# An antibody Fv against a Bacillus ArsR-type protein

An aspartate sat on a helix of the target, an HTH ArsR-type domain-containing protein from Bacillus, with a second aspartate just before it and a glutamate one turn beyond. Besides this acidic patch, the site took in the end of another helix, its adjoining loop, and strands bearing both charged and hydrophobic side chains.

Target sequence: MLRAFDLDIGFYTENIKVLELLGNPTRLSMVCKLITYGSLSVSDLSKKTKIPEDLIVQHLRKLTSGNIVISERMGKRLYCRIKDDKTIEIIKVLRLLS

Starting antibody Fv: VH: EVQLVQSGAEVKKPGSSVKVSCKASGGSFRDSAISWVRQAPGQGLEWMGGILIFLNKTNYAQKFQGRVTITADESTSTAYMELSSLRSEDTAVYYCARRRTGGRIDFYSWGQGTLVTVSS VL: NFMLTQPHSVSESPGKTVTISCTRSSGGEITAYLYWYQQRPGSAPTTVIYRAIFRPSGVPDRFSGSIDSSSNSASLTISGLKTEDEADYYCQSYDVILSIIVFGGGTKLTVL

Binder residues carry the prefix H: or L: for the heavy or light chain, and target residues have no prefix. Numbering runs sequentially along each chain and follows no antibody scheme. All structures were modeled, and the effects on binding were estimated from them without any experimental test. Each step made one swap in the incumbent, the best design up to that point.

Step 1. H:G102D, in CDR-H3, brought a large predicted loss against the starting design. The glycine backbone had hydrogen-bonded to Asp85, whereas the variant could not be placed reliably on the target. A new carboxylate would plausibly have been repelled by Asp84 and Asp85, though there were no dependable contacts to confirm this. Glycine stayed.

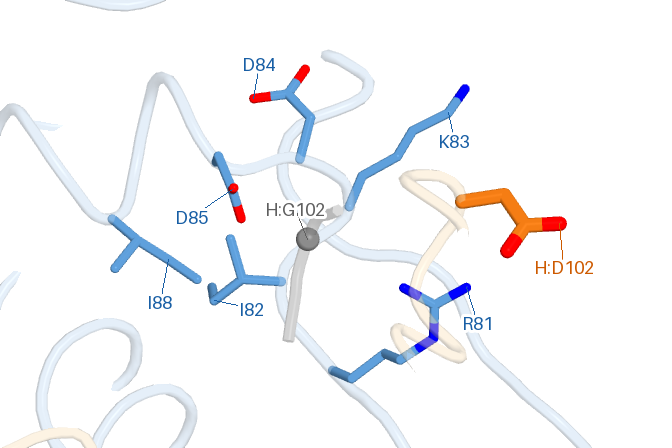
H:G102D is laid onto the earlier pose near Asp84 and Asp85, with the old residue gray, the new side chain orange and target residues blue. Throughout, dashed lines are the polar contacts of just the one model drawn; the text goes by what most predictions agree on, which may be fewer bonds.

Step 2. With L:S99Y in CDR-L3, predicted affinity was lower, and the swap was dropped. Serine had hydrogen-bonded to Lys92. Tyrosine lay against Lys92 and Glu89 but made its hydrogen bond to Glu89. The added packing apparently did not make up for a short hydroxyl side chain positioned to meet the lysine.

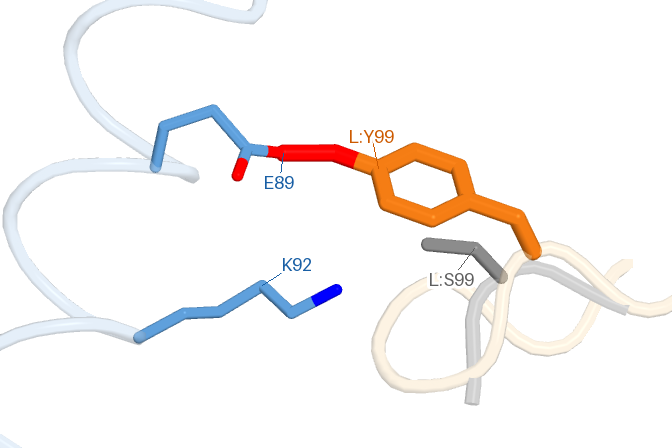
L:S99Y is shown with the target's Glu89 and Lys92.

Step 3. The CDR-L2 swap L:F54L gave a large predicted loss and was set aside. Phenylalanine had rested against Glu72, Met74 and Tyr79 on the target's strands, and with leucine no trustworthy pose emerged. Leucine is also hydrophobic, so the broad, flat shape of the ring probably mattered.

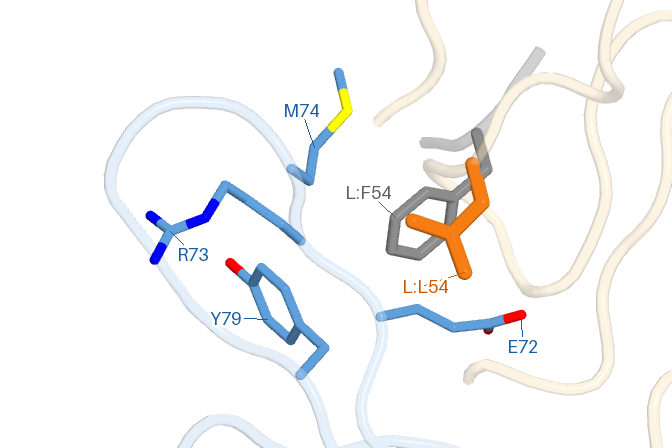
L:F54L appears beside Glu72, Met74 and Tyr79.

Step 4. H:L52N, in CDR-H2, produced a predicted gain and became the incumbent. Leucine had pressed a nonpolar side chain against Asp85 and Glu89. Asparagine, similar in size, hydrogen-bonded to Asp85 instead. Shielding a carboxylate from water is costly unless it receives a polar partner, which likely explained the improvement.

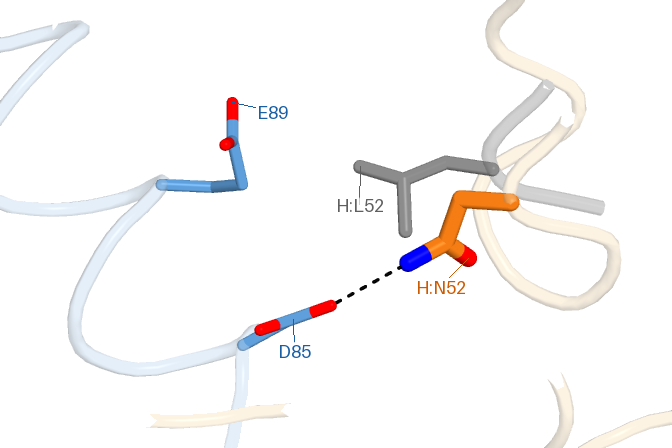
H:L52N is drawn with Asp85 and Glu89.

Step 5. Predicted affinity was far lower with L:I53F in CDR-L2, so isoleucine remained. It had touched both Met74 and Tyr79, while phenylalanine reached only Met74. A backbone hydrogen bond between H:Gly103 and Ile82 also disappeared, suggesting that the rigid ring fitted poorly and shifted the wider interface.

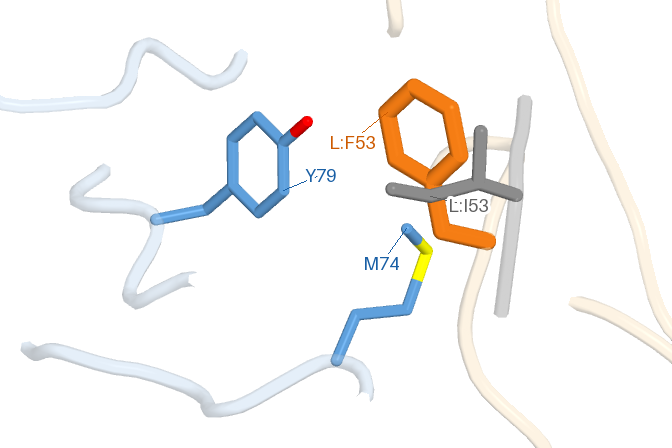
L:I53F is shown next to Met74 and Tyr79.

Step 6. L:I97L, in CDR-L3, left predicted affinity about the same, and the incumbent stood. Both isomers packed against the target's Leu97 and made a backbone hydrogen bond to Lys92. That bond did not involve the binder's side chain, and the hydrophobic contact seemed indifferent to where the chain branched.

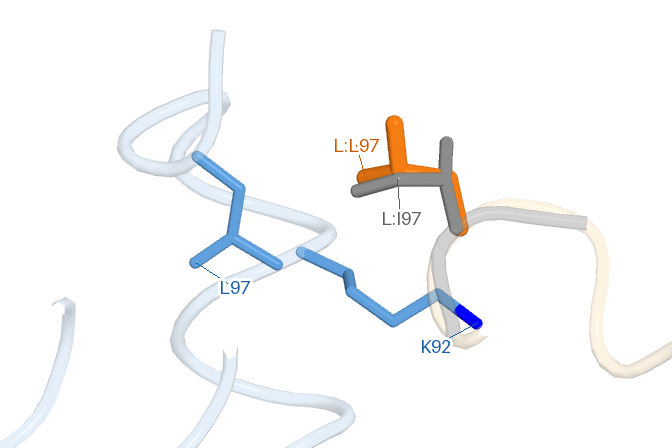
L:I97L appears with the target's Lys92 and Leu97.

Step 7. A large predicted loss followed L:F54Y in CDR-L2, and phenylalanine was kept. Its contacts with Glu72, Met74 and Tyr79 gave way to an uncertain pose. Tyrosine adds only a hydroxyl, which may have lacked room or a hydrogen-bonding partner. Together with the leucine result, this pointed to a close fit around the unsubstituted ring.

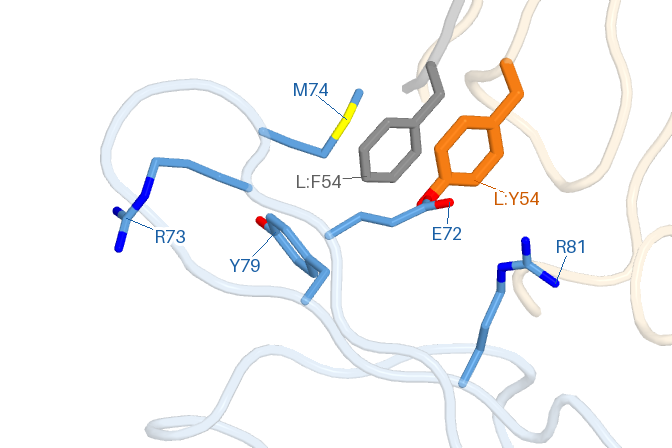
L:F54Y is drawn among Glu72, Met74, Tyr79 and Arg81.

Step 8. L:S99Q, in CDR-L3, lowered predicted affinity and was not retained. Like tyrosine, glutamine exchanged the hydrogen bond to Lys92 for one to Glu89. The H:Gly103 bond to Ile82 was also lost, as was packing of H:Arg104 on Arg81 and L:Tyr50 on Glu72. Both longer side chains seemed ill suited to the spacing that serine matched.

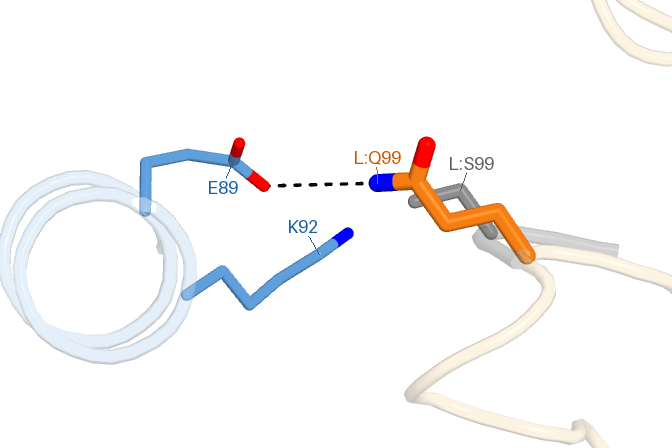
L:S99Q is shown beside Glu89 and Lys92.

Step 9. In CDR-L1, L:Y33L caused a large predicted loss and was discarded. Tyrosine had hydrogen-bonded to the backbone of Ile35 while lying against Ile35, Tyr37 and Gly38 at the end of a helix. The leucine variant had no reliable placement. It removed ring and hydroxyl together, so their contributions could not be separated.

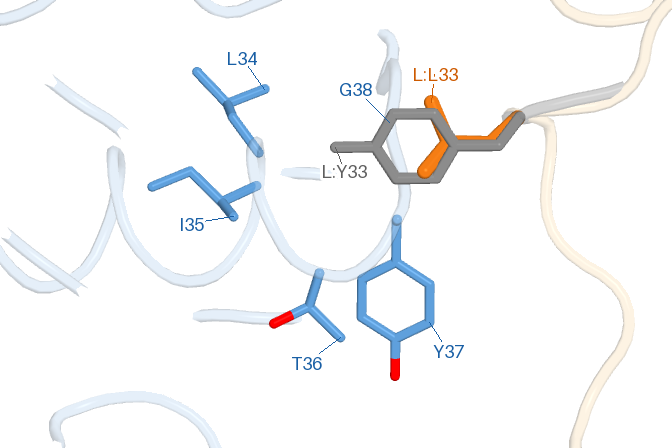
L:Y33L is laid onto the earlier pose near Ile35, Tyr37 and Gly38.

Step 10. L:Y33V, at the same position, left predicted affinity far lower than the incumbent's. Again the modeled complex was uncertain. Short, branched valine could not supply the hydrogen bond to Ile35 and presumably covered less of the helix end. Hydrophobic character alone appeared insufficient, and tyrosine stayed.

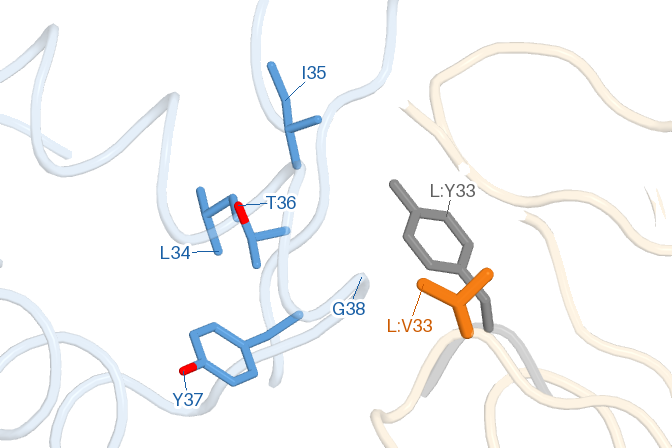
L:Y33V appears with the target segment from Leu34 to Gly38.

Step 11. L:A32P, in CDR-L1, resulted in a large predicted loss and was rejected. Alanine had made a backbone-to-backbone hydrogen bond with Tyr37 and touched Ser39, but the proline variant found no convincing pose. Proline lacks a backbone NH and restricts loop shape, either of which could have disrupted such a close approach.

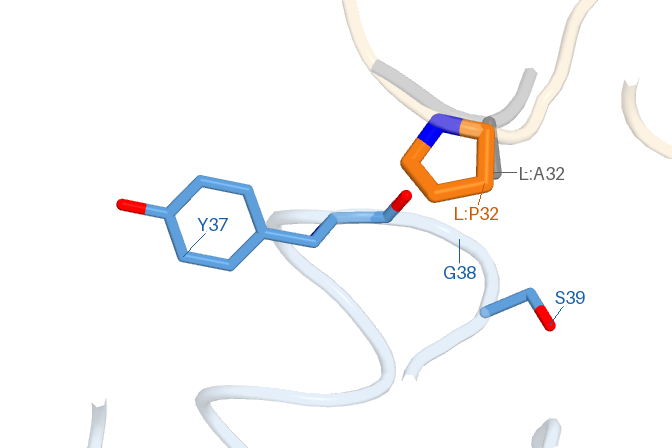
L:A32P is laid onto the earlier pose beside Tyr37, Gly38 and Ser39.

Step 12. For L:A32I, predicted affinity was far lower, and alanine held its place. Isoleucine retained the NH that proline lacked, yet its pose was also unreliable. Its bulk probably crowded the loop around Ser39 and kept the binder's backbone from pairing with Tyr37.

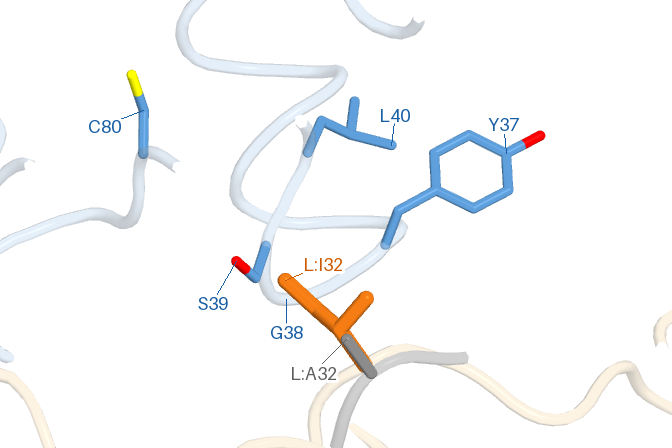
L:A32I is shown with Tyr37, Gly38, Ser39, Leu40 and Cys80.

Step 13. The CDR-L2 swap L:I53M made no appreciable difference to predicted affinity, so the incumbent was unchanged. Methionine preserved the contacts with both Met74 and Tyr79. Its flexible chain could presumably adapt to a space that had not suited phenylalanine.

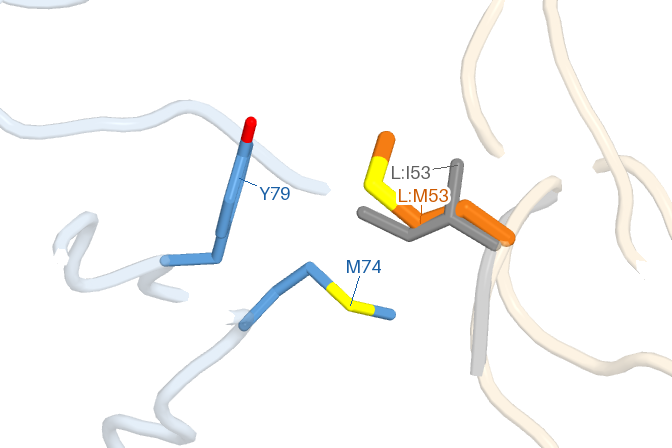
L:I53M is drawn with Met74 and Tyr79.

Step 14. Predicted affinity was higher with H:R104Q in CDR-H3, which joined H:L52N in the incumbent. Arginine had lain against Arg81, bringing like-charged residues together. Glutamine kept that packing and added a hydrogen bond to Arg81, although H:Leu55 lost contact with Glu89. A neutral amide was plausibly a better neighbor for the target's positive charge.

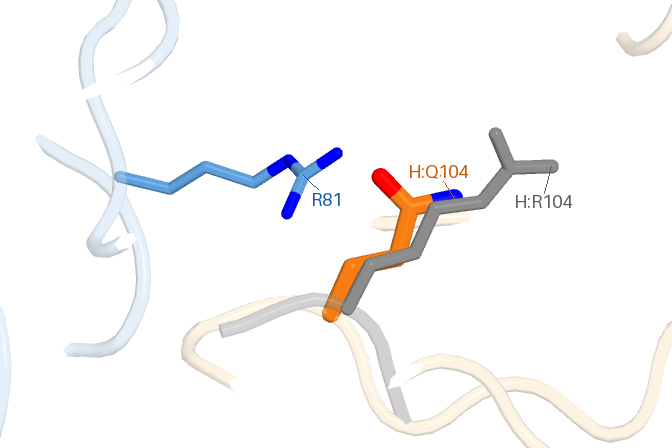
H:R104Q appears next to Arg81.

Step 15. H:G103L, in CDR-H3, led to a predicted loss and was not carried forward. Leucine reached Ile35 and Ile88 but gave up glycine's backbone bond with Ile82. Asp85 lost its salt bridge to H:Arg99 and its contact with H:Thr101, and the L:Ile97 backbone bond to Lys92 went too. The new hydrophobic contact seemingly came at the cost of the surrounding polar network.

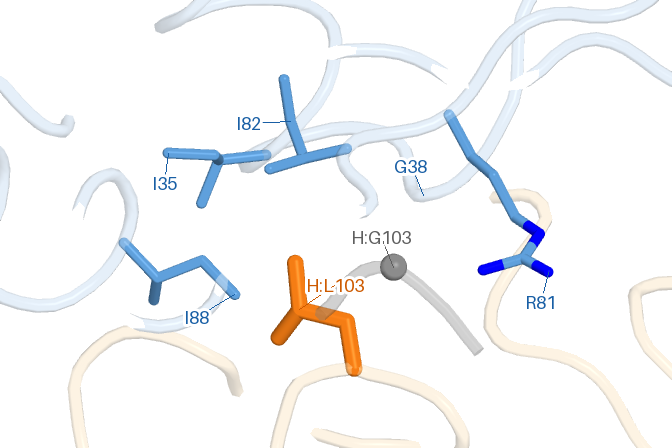
H:G103L is shown among Ile35, Ile82 and Ile88.

Step 16. With H:N52K in CDR-H2, predicted affinity was essentially level, and asparagine stayed. Lysine replaced the hydrogen bond to Asp85 with packing and formed a salt bridge to Glu89. However, it sat near the like charge of Lys92, and the salt bridge from H:Arg99 to Asp85 vanished. These effects may have roughly canceled.

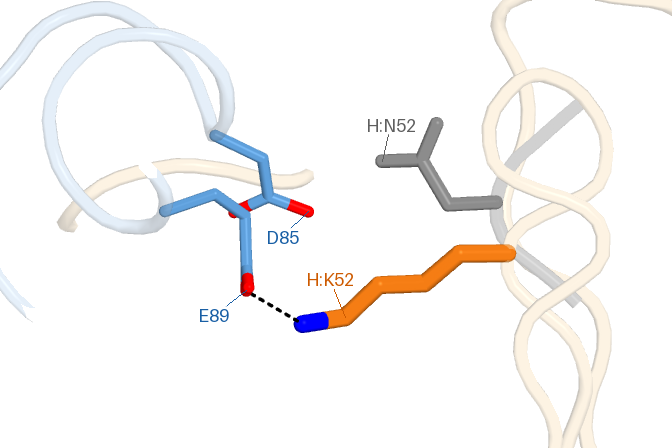
H:N52K is drawn beside Asp85 and Glu89.

Step 17. The framework swap L:Y50R gave a predicted loss, leaving the incumbent in place. Tyrosine had both packed against and hydrogen-bonded to Glu72, whereas arginine made no stable target contact despite its complementary charge. H:Gln104 lost its hydrogen bond to Arg81, while H:Leu55 regained contact with Glu89. The ring had probably positioned its hydroxyl with a precision that flexible arginine could not match.

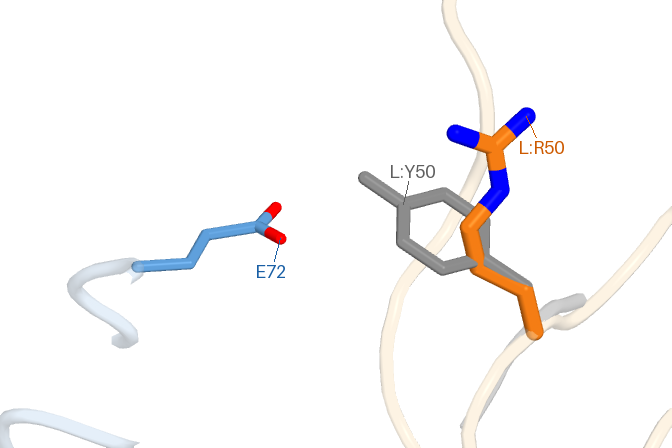
L:Y50R is shown with Glu72.

Step 18. H:G102S, in CDR-H3, yielded a predicted gain and was adopted. Glycine's backbone bond to Asp85 gave way to a serine hydrogen bond to Asp84. H:Thr101 gained a backbone-to-backbone bond with Asp85, and L:Arg51 bonded to the Gly38 backbone while losing its salt bridge to Glu72. The bonds from H:Gly103 to Ile82 and H:Gln104 to Arg81 also went. A small neutral donor apparently suited this acidic spot where aspartate had not, though the rearrangement prevented crediting any single contact.

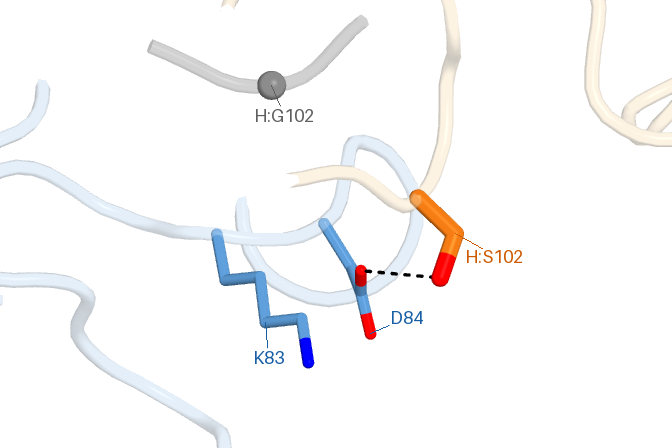
H:G102S is shown near Lys83 and Asp84, with the old binder laid onto the new pose.

The best design overall carried H:L52N, H:G102S and H:R104Q, with the light chain unchanged. Its predicted affinity was far higher than that of the starting design, and its interface was modeled with confidence.

Final sequence: VH: EVQLVQSGAEVKKPGSSVKVSCKASGGSFRDSAISWVRQAPGQGLEWMGGINIFLNKTNYAQKFQGRVTITADESTSTAYMELSSLRSEDTAVYYCARRRTSGQIDFYSWGQGTLVTVSS VL: NFMLTQPHSVSESPGKTVTISCTRSSGGEITAYLYWYQQRPGSAPTTVIYRAIFRPSGVPDRFSGSIDSSSNSASLTISGLKTEDEADYYCQSYDVILSIIVFGGGTKLTVL

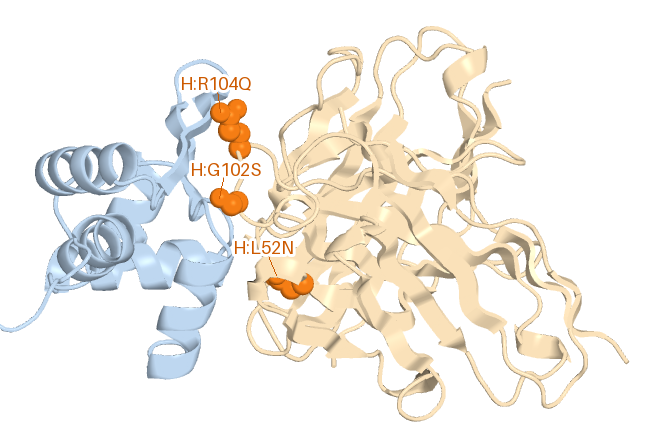
The whole final complex shows the target in pale blue and the binder in pale orange, with side chains that differ from the start as orange spheres.

What the predictions favored around the target's Asp84, Asp85 and Glu89 was a set of polar partners. H:Asn52 and H:Ser102 supplied hydrogen bonds, and lysine did about as well as asparagine at H:52. H:Arg99 and H:Lys57 formed salt bridges to Asp85 and Glu89, although neither was varied. Beside Arg81, neutral H:Gln104 was preferred to arginine, and in the final model it touched Ile70 and reached Arg81 through its backbone.

On the light chain, the predictions favored close fit: small L:Ala32 and aromatic L:Tyr33 against the stretch from Ile35 to Ser39, L:Tyr50 on Glu72, L:Phe54 across Glu72, Met74 and Tyr79, and short L:Ser99 at Lys92. There was some latitude for nonaromatic hydrophobic residues, with isoleucine or methionine at L:53 and isoleucine or leucine at L:97. The modeled results argued against negative charge at H:102, bulk at H:103, proline or bulk at L:32, arginine at L:50, a ring at L:53, long side chains at L:99, aliphatic replacements for L:Tyr33 or L:Phe54, and even an added hydroxyl on L:Phe54.